The target is a DUF2262 domain-containing protein from Treponema.

Target sequence: MKNKIIINNKIFIFNEHDGCYEGSYTIWGNEVQTVIEVKNDPPDILSPILSRLKWLNINREKILDEFLKENSYFVDTINEMIDNKEFESDSHITVDDFRASLFILYLNFELDSNGVICSFDIDAKPDYLLGHLAFMTVDEKYNIKNDGING

Starting minibinder: MSAMEEAKELVFDVMIVKKQGELTEEVLEEFLKELEELMEENPDEDEVFNRAAKRFKHFIRHLLREMQ

Co-folded model of the target and the binder:
Amino acid sequence: MKNKIIINNKIFIFNEHDGCYEGSYTIWGNEVQTVIEVKNDPPDILSPILSRLKWLNINREKILDEFLKENSYFVDTINEMIDNKEFESDSHITVDDFRASLFILYLNFELDSNGVICSFDIDAKPDYLLGHLAFMTVDEKYNIKNDGING
Amino acid sequence: MSAMEEAKELVFDVMIVKKQGELTEEVLEEFLKELEELMEENPDEDEVFNRAAKRFKHFIRHLLREMQ
């Protein structure tokens, strides 16, 4: 396994203890901690991962449409808390405010000769998810799945 | 509670402590140990659990490295 790989001027360093490459990449305008686990010695690492990174950036709204199918109820919860002075805000939030707050906290790829599975954690700033993370997967066929929230 | 629910609960606890500004190396090592024990106690779980648990372990180890 090479000691490092470079993807679009971002350096990923192999961590022998964890058996994966670690680095960061800009997704939806934010630097995101990114891990690449390579299995079974695939013939090419750079091209498949770069394609998925580009796809994630292009498809933010499609991904968040899936997220909202299960998680849009947070908007009502936050607005009730604002009314009860349990959440600091000058006014109620909208679904668009919630959507705009969402970002990827942590990003993981599993790559082998059969394809790439992408898994990531959605967080919110402001903290409209109230400390919860929402887990999501984009599989080898680009199907987007909600994997639920923690807590 | 299923093994998956327990693993997700550990990550929630990590995030709460992190957002309170109370993470320490010792606390993170305890969370990591709990996760590793959960994985050892459930060796016959399916690939969905094993993939998620490994990812959570990498996340906690990343947080540990940031503290150094």

All structures and outcomes here come from computational predictions assessed at the binding interface, not from measurements.

## Variant 1

Problem: The binder's Lys8 rests against target Phe135 and Asn150 and hydrogen-bonds to the Asp147 backbone, while its Glu9 grazes Gly151. Binder His58 touches target Asp18 and Cys20, and binder Arg61 touches His17 and salt-bridges Asp18. What follows from p.Lys8Ile, p.Glu9Tyr, p.His58Met and p.Arg61Glu?

Solution: The variant ranks far lower than the parent sequence, here the starting design, and cannot be placed reliably on the target. Glu61 may repel target Asp18, though no edit is tested alone.

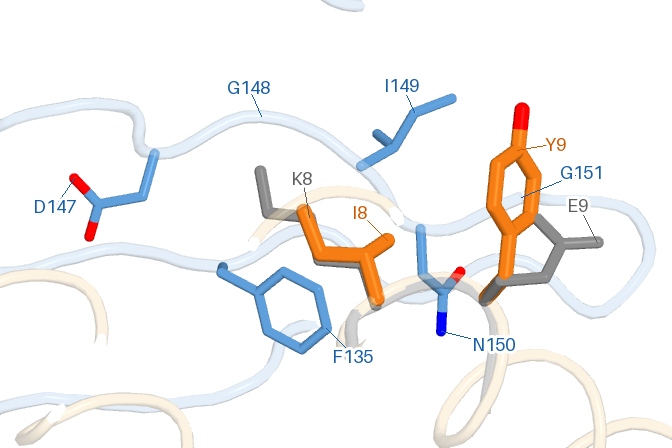
Edits p.Lys8Ile and p.Glu9Tyr overlaid on the parent's pose, with old side chains gray, new ones orange, and target residues, including Phe135 and Gly151, blue. The close-ups each come from a single predicted structure, whose polar contacts are dashed; the description keeps to bonds found in a majority of the models.

## Variant 2

Problem: Binder Arg55 lies against target Tyr106, Asn108 and Ser119 and salt-bridges Asp121; binder Arg65 pairs with Asp18 and Glu22. The binder's Glu9 and Val11 only brush the target. How do p.Glu9Val, p.Val11Gln, p.Arg55Ala and p.Arg65Pro fare?

Solution: They give a far poorer predicted binder and are dropped. No dependable complex emerges. Alanine probably forfeits the reach and charge of Arg55, and proline may disturb the end of helix 3.

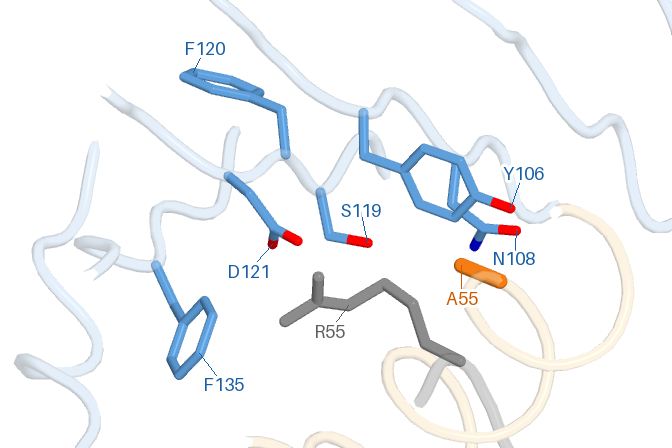
The edit p.Arg55Ala beside target Tyr106, Asn108, Ser119 and Asp121.

## Variant 3

Problem: Binder Arg51 salt-bridges target Glu110, Phe56 touches target Phe135, and His58 meets target Asp18 and Cys20. Binder Glu30, on helix 2, has no lasting contact. What do p.Glu30Asp, p.Arg51Ser, p.Phe56Leu and p.His58Lys do?

Solution: This variant ranks far lower, so the parent sequence stays. Its position on the target is uncertain, perhaps because three contacting side chains of helix 3 change together.

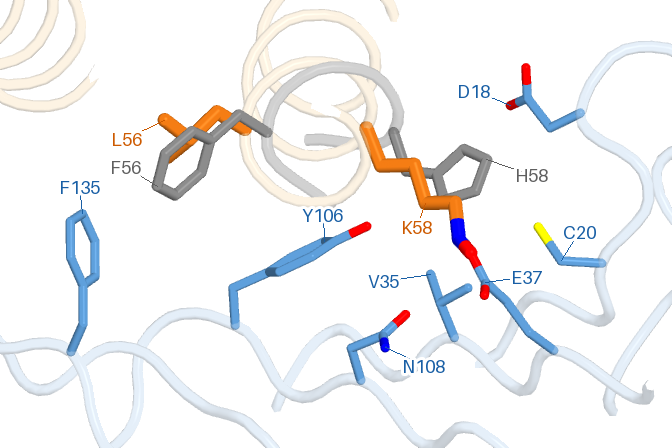
Edits p.His58Lys and p.Phe56Leu with target Asp18, Cys20, Tyr106 and Phe135.

## Variant 4

Problem: Binder Lys54 and Arg61 pair with target Glu37 and Asp18, respectively. Binder Phe59 sits against target Leu105 and Tyr106, and Lys8 against target Phe135 and Asn150. Where do p.Lys8Leu, p.Lys54Glu, p.Phe59Arg and p.Arg61Glu lead?

Solution: The result is a much poorer predicted binder, with no reliable placement, and is set aside. Two new acids would face target acids, and a charge would replace an aromatic contact; either could contribute.

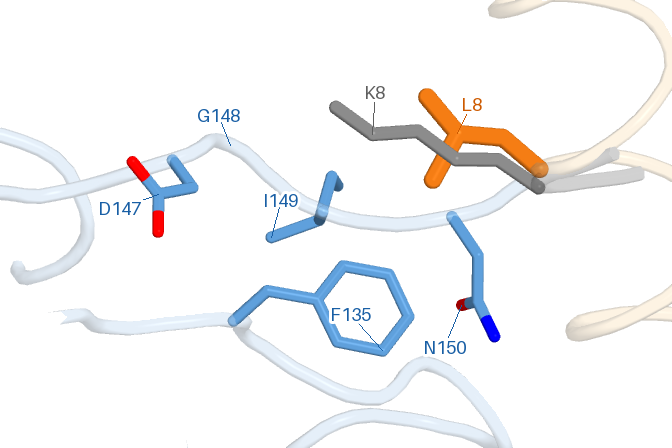
The edit p.Lys8Leu overlaid on the parent's pose near target Phe135, Asp147 and Asn150.

## Variant 5

Problem: Binder Phe12 lies across target loop residues Gly131, His132, Asn150 and Gly151. Binder Lys54 salt-bridges target Glu37, close to the like-charged Lys39. What comes of p.Phe12Leu and p.Lys54Arg?

Solution: The variant ranks about the same, and the parent sequence is kept. The smaller Leu12 touches only target His132 and Asn150, whereas Arg54 pairs with both target Glu37 and Glu110. Gains and losses may cancel.

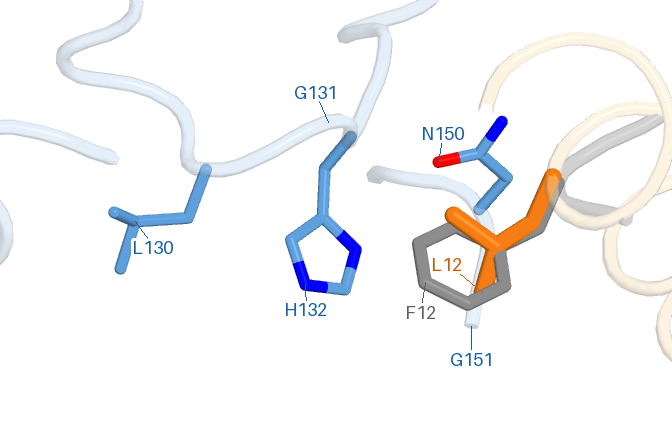
The edit p.Phe12Leu among target Gly131, His132, Asn150 and Gly151.

## Variant 6

Problem: On binder helix 1, Met15 touches target Leu105 and Leu133. On helix 3, Ala52 makes no consistent contact. What happens with p.Met15Asn and p.Ala52Ile?

Solution: This is a better predicted binder, and it becomes the parent sequence. Binder Asn15 still touches target Leu133 and hydrogen-bonds to the Gly131 backbone. Ile52 reaches target Phe135, which binder Phe56 no longer touches, and Arg55 gains a hydrogen bond to target Ser119. An amide plausibly suits the loop's backbone, and a larger hydrophobic group the aromatic ring, but their contributions cannot be separated.

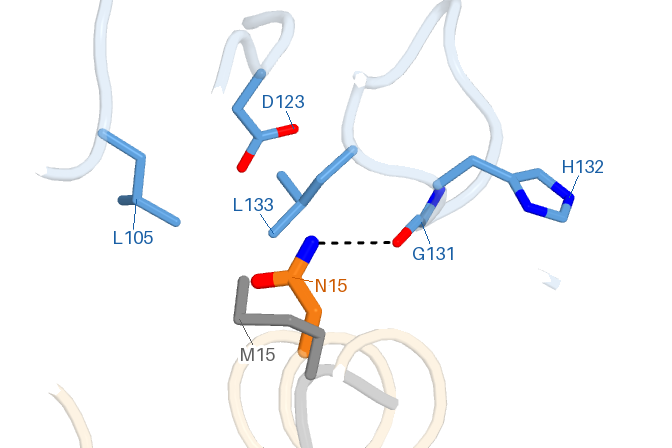
The edit p.Met15Asn near target Leu105, Gly131 and Leu133.

## Variant 7

Problem: Binder Lys18 has no regular partner, while Arg61 hydrogen-bonds to target His17 and salt-bridges target Asp18. How does the design respond to p.Lys18Glu and p.Arg61Pro?

Solution: It ranks far lower, and neither edit is kept. The prediction finds no convincing complex. Proline cannot supply arginine's charge and probably distorts helix 3; the charge reversal on helix 1 may also cost something.

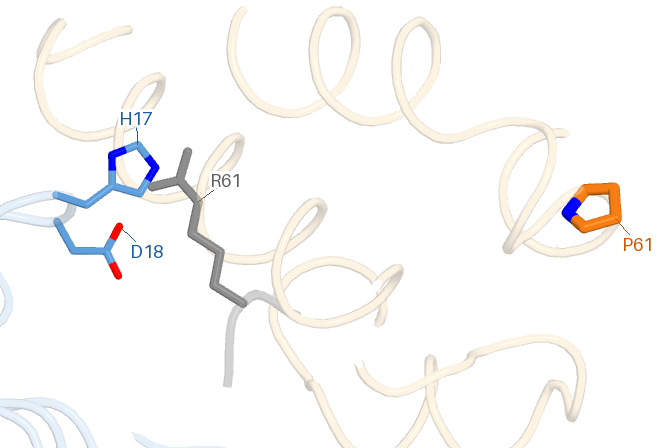
The edit p.Arg61Pro overlaid on the parent's pose by target His17 and Asp18.

## Variant 8

Problem: Binder Lys18 makes no sustained contact with the target. What does p.Lys18Leu do alone?

Solution: The variant is a poorer predicted binder and is discarded. Leu18 finds no partner either, and the distant binder Arg65 loses its salt bridge to target Asp18. Local contacts do not explain the result, though positive charge may help near an acidic surface.

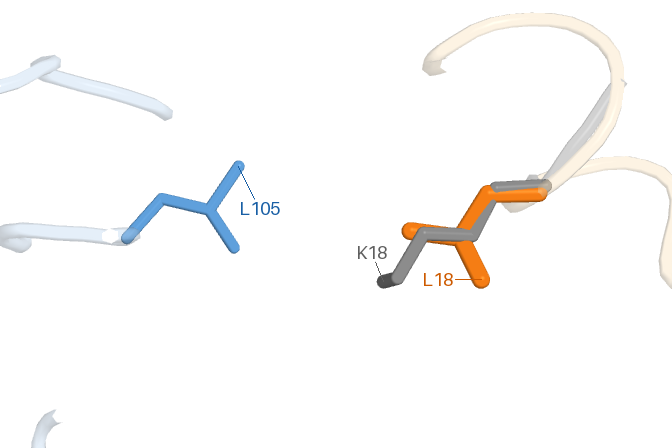
The edit p.Lys18Leu with target Leu105.

## Variant 9

Problem: Binder Asn15 hydrogen-bonds to the target's Gly131 backbone. Binder Arg55 lies along target Tyr106, Asn108, Ser119 and Phe120, hydrogen-bonding to Ser119 and salt-bridging Asp121. What is the effect of p.Asn15Met with p.Arg55Gln?

Solution: The pair ranks lower than the parent sequence, which stands. Met15 regains target Leu105 but loses the backbone bond. Gln55 hydrogen-bonds to target Ser119 and Asp121 but, being neutral, forms no salt bridge. Either loss could account for the drop.

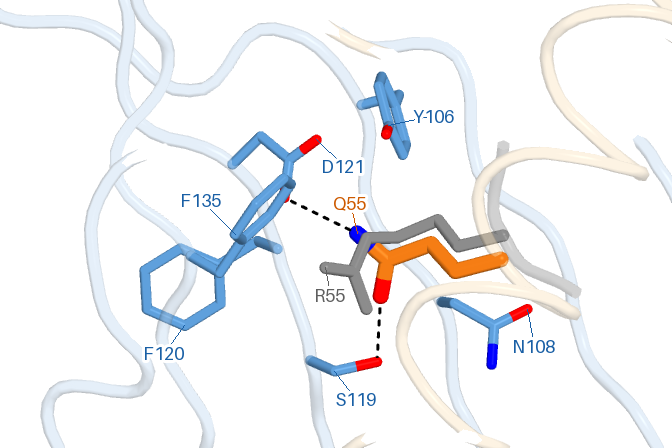
The edit p.Arg55Gln facing target Tyr106, Ser119 and Asp121.

## Variant 10

Problem: Binder Val11 nestles against the hydrophobic target residues Leu133 and Phe135. How does p.Val11Ser compare?

Solution: It ranks higher and becomes the parent sequence. Ser11 touches target Asn150 and hydrogen-bonds to it. Nearby, binder Lys8 trades its bond to the target's Asp147 backbone for a backbone-to-backbone bond with Gly151. This single edit earns the credit, probably because a small hydroxyl side chain helps secure the target's terminal loop.

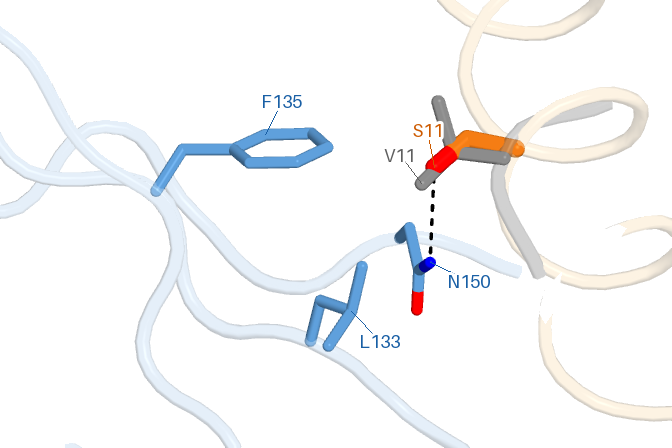
The edit p.Val11Ser beside target Leu133, Phe135 and Asn150.

## Variant 11

Problem: Binder Glu9 skims target Gly151, and Phe12 spans the target loops around His132 and Asn150. Binder Phe59 touches target Leu105 and Tyr106, and Arg65 pairs with target Glu22. What about p.Glu9Asn, p.Phe12Tyr, p.Phe59Leu and p.Arg65Leu?

Solution: A poorer predicted binder results, and it is not retained. Asn9 and Tyr12 preserve their predecessors' contacts, but Leu59 misses target Leu105 and Leu65 has no lasting partner. Reduced hydrophobic coverage at binder position 59 is one plausible cause.

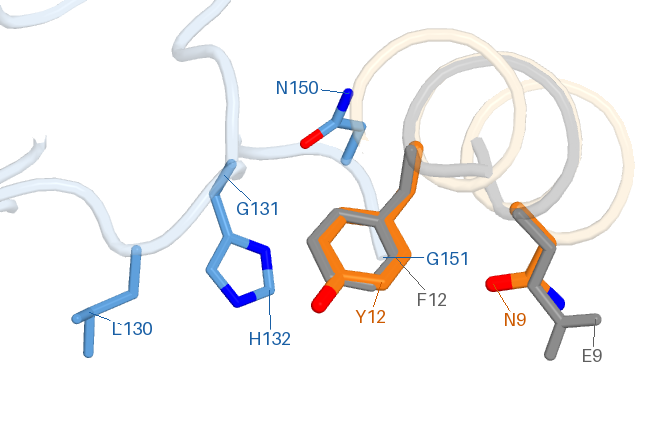
Edits p.Phe12Tyr and p.Glu9Asn near target Gly131, His132, Asn150 and Gly151.

## Variant 12

Problem: Binder His58 touches target Asp18, Val35 and Tyr106, and its backbone hydrogen-bonds to Tyr106. Binder Gln20 has no consistent contact. How do p.Gln20Ala and p.His58Lys turn out?

Solution: They rank far lower and are dropped. No trustworthy arrangement is predicted. Flexible, charged lysine may fit badly where histidine's ring sits, which agrees with variant 3, although neither variant isolates that edit.

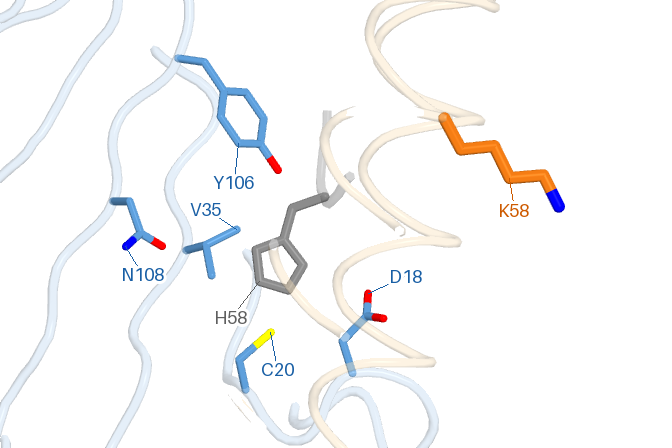
The edit p.His58Lys overlaid on the parent's pose among target Asp18, Val35 and Tyr106.

## Variant 13

Problem: Binder Arg51 salt-bridges target Glu110 and lies against Ile117 and Ser119, while binder Phe59 covers target Leu105 and Tyr106. What changes with p.Arg51Lys and p.Phe59Ile?

Solution: The variant is a far poorer predicted binder, so the parent sequence remains. Lys51 keeps only the salt bridge, and Ile59 only target Tyr106. Between them, binder Arg55 loses its packing against target Tyr106, Ser119 and Phe120. Preserving charge and hydrophobicity seems insufficient here without the matching shapes.

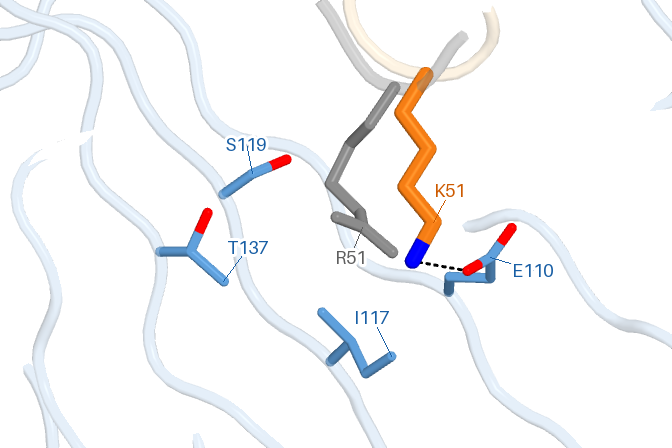
The edit p.Arg51Lys with target Glu110, Ile117 and Ser119.

## Variant 14

Problem: Binder Lys8 shares a backbone hydrogen bond with target Gly151, which binder Glu9 grazes. Ser11 bonds to target Asn150, and Lys19 salt-bridges target Asp123 and Asp127. What follows from p.Lys8Leu, p.Glu9Ala, p.Ser11Asn and p.Lys19His?

Solution: This set ranks far lower and is left behind. Its placement is unreliable. Mostly neutral histidine probably serves the two aspartates poorly, and asparagine may crowd the space that serine fits.

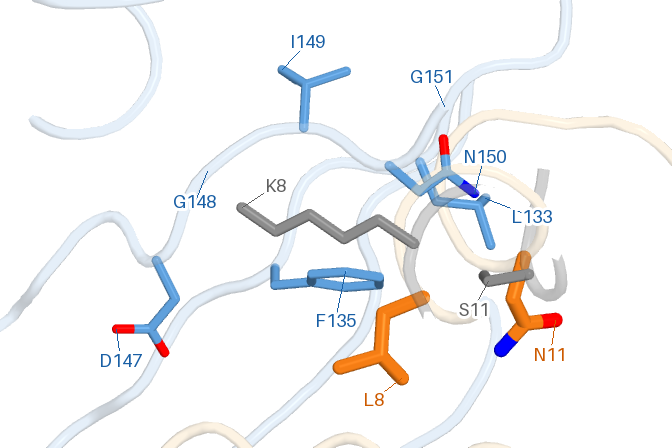
Edits p.Lys8Leu and p.Ser11Asn overlaid on the parent's pose near target Phe135, Asn150 and Gly151.

## Variant 15

Problem: Binder Arg51 and Arg55 pair with target Glu110 and Asp121, respectively. Binder Ser11 bonds to target Asn150, and Glu9 brushes target Gly151. Where do p.Glu9Tyr, p.Ser11His, p.Arg51Thr and p.Arg55Leu leave the design?

Solution: It is a much poorer predicted binder, without a credible complex, and the parent sequence stays. Removing both arginines likely leaves two acids on the target's strands unpartnered, and histidine may be too bulky at binder position 11.

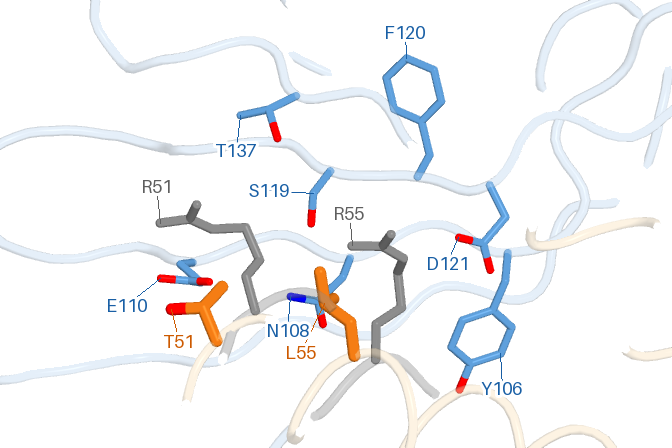
Edits p.Arg55Leu and p.Arg51Thr overlaid on the parent's pose by target Glu110, Ser119 and Asp121.

## Variant 16

Problem: Binder Arg51, Arg61 and Arg65 salt-bridge target Glu110, Asp18 and Glu22, respectively, and Phe59 meets target Leu105 and Tyr106. How do p.Arg51Tyr, p.Phe59Val, p.Arg61Lys and p.Arg65His fare?

Solution: The variant ranks far lower and is not adopted. Lys61 keeps its salt bridge, but Tyr51 instead hydrogen-bonds to target Ser119, while binder Arg55 loses its own bond there. Val59 misses target Leu105, and His65 makes no stable contact. A disturbed fit around Arg55 may again contribute.

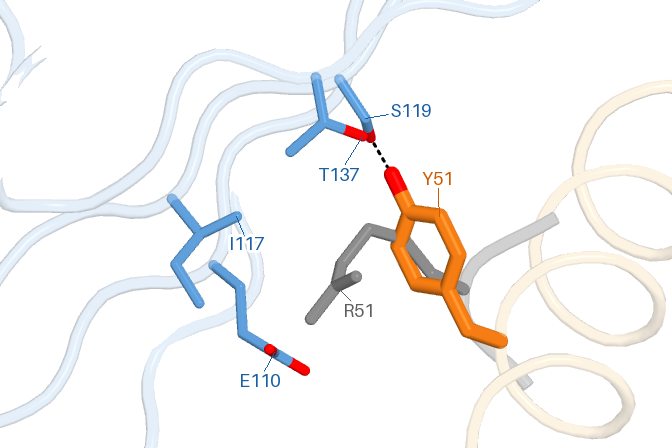
The edit p.Arg51Tyr beside target Glu110, Ile117 and Ser119.

## Variant 17

Problem: Binder Ala7, Lys18 and Glu47 have no persistent contacts, while Arg65 salt-bridges target Glu22. What do p.Ala7Leu, p.Lys18Arg, p.Glu47Asp and p.Arg65Glu produce?

Solution: They produce a better predicted binder, and all four pass into the parent sequence. Arg18 reaches target Leu105 and salt-bridges Asp123. Leu7 and Asp47 still lack partners, and Glu65 sits near the like-charged target Glu22. The new arginine contacts may outweigh that repulsion, but no edit can be credited alone.

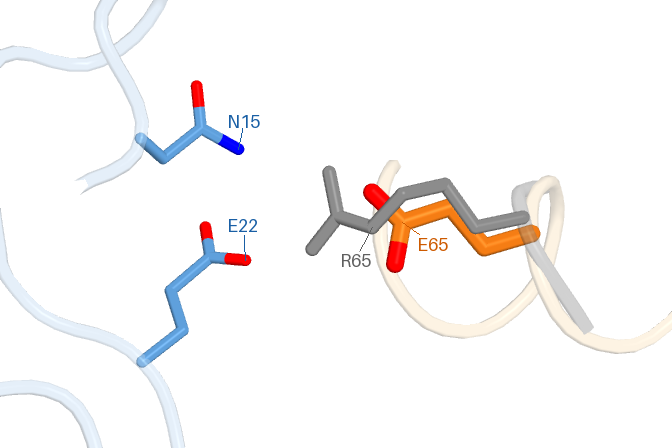
The edit p.Arg65Glu near target Asn15 and Glu22.

## Variant 18

Problem: Binder Lys8 touches target Asn150 and bonds to Gly151 through its backbone, and Glu9 skims target Gly151. Binder Arg55 bonds to target Ser119 and Asp121, and His62 touches target Gln33 and Tyr106. What comes of p.Lys8Asn, p.Glu9Leu, p.Arg55Phe and p.His62Leu?

Solution: The variant ranks far lower, and the parent sequence holds. Asn8 keeps the backbone bond, Leu9 rests on target Gly151, and Leu62 meets target Glu22, Val35 and Tyr106. Phe55 covers the strands broadly but makes neither of arginine's polar bonds, and binder Arg51 loses its salt bridge to target Glu110. Added packing apparently cannot replace those pairings.

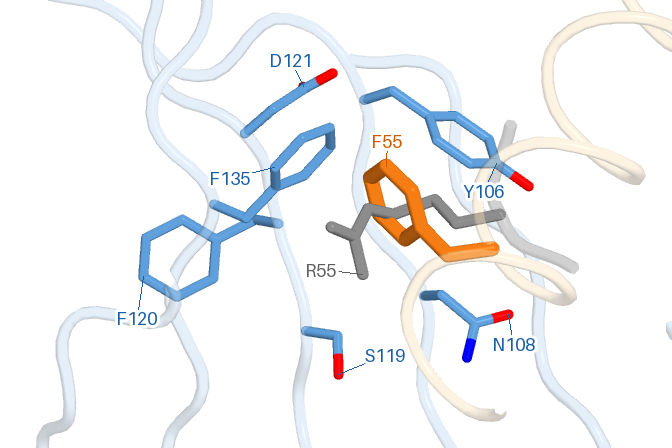
The edit p.Arg55Phe against target Tyr106, Ser119, Asp121 and Phe135.

## What the target wants

The best design is variant 17, a far better predicted binder than the start, with a confidently modelled interface. It carries p.Ala7Leu, p.Val11Ser, p.Met15Asn, p.Lys18Arg, p.Glu47Asp, p.Ala52Ile and p.Arg65Glu.

Final sequence: MSAMEELKELSFDVNIVRKQGELTEEVLEEFLKELEELMEENPDEDDVFNRIAKRFKHFIRHLLEEMQ

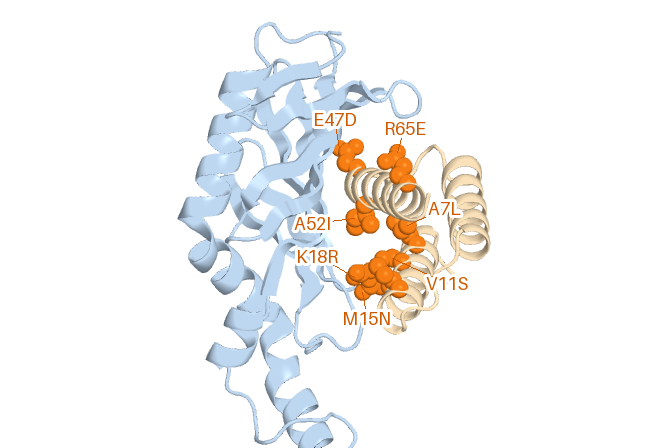
The whole final complex, with the target pale blue, the binder pale orange, and side chains that differ from the start as orange spheres.

On binder helix 3, the predictions favor long, positive side chains facing the target's acids: Arg51 for Glu110, Lys54 for Glu37, Arg55 for Asp121 and Arg61 for Asp18. They also favor rings at binder His58, Phe59 and His62 around target Tyr106, and hydrophobic Ile52 against target Phe135. A salt bridge from binder position 65 appears dispensable.

On helix 1, they favor small polar residues that hydrogen-bond to the target's loops, with Ser11 meeting target Asn150 and Asn15 meeting the target's Gly131 backbone. Binder Lys8 and Phe12 lie against these loops, and leucine may be tolerated at 12. Positive Arg18 and Lys19 serve the patch formed by target Asp123 and Asp127.

The predictions disfavor variants with proline in helix 3, a neutral residue at 55, lysine at 58, smaller aliphatic side chains at 59, acids at 54 or 61, or no positive charge at 18. Most of these preferences are inferred from combined edits; only the gain from serine at 11 and the loss from leucine at 18 are shown in isolation.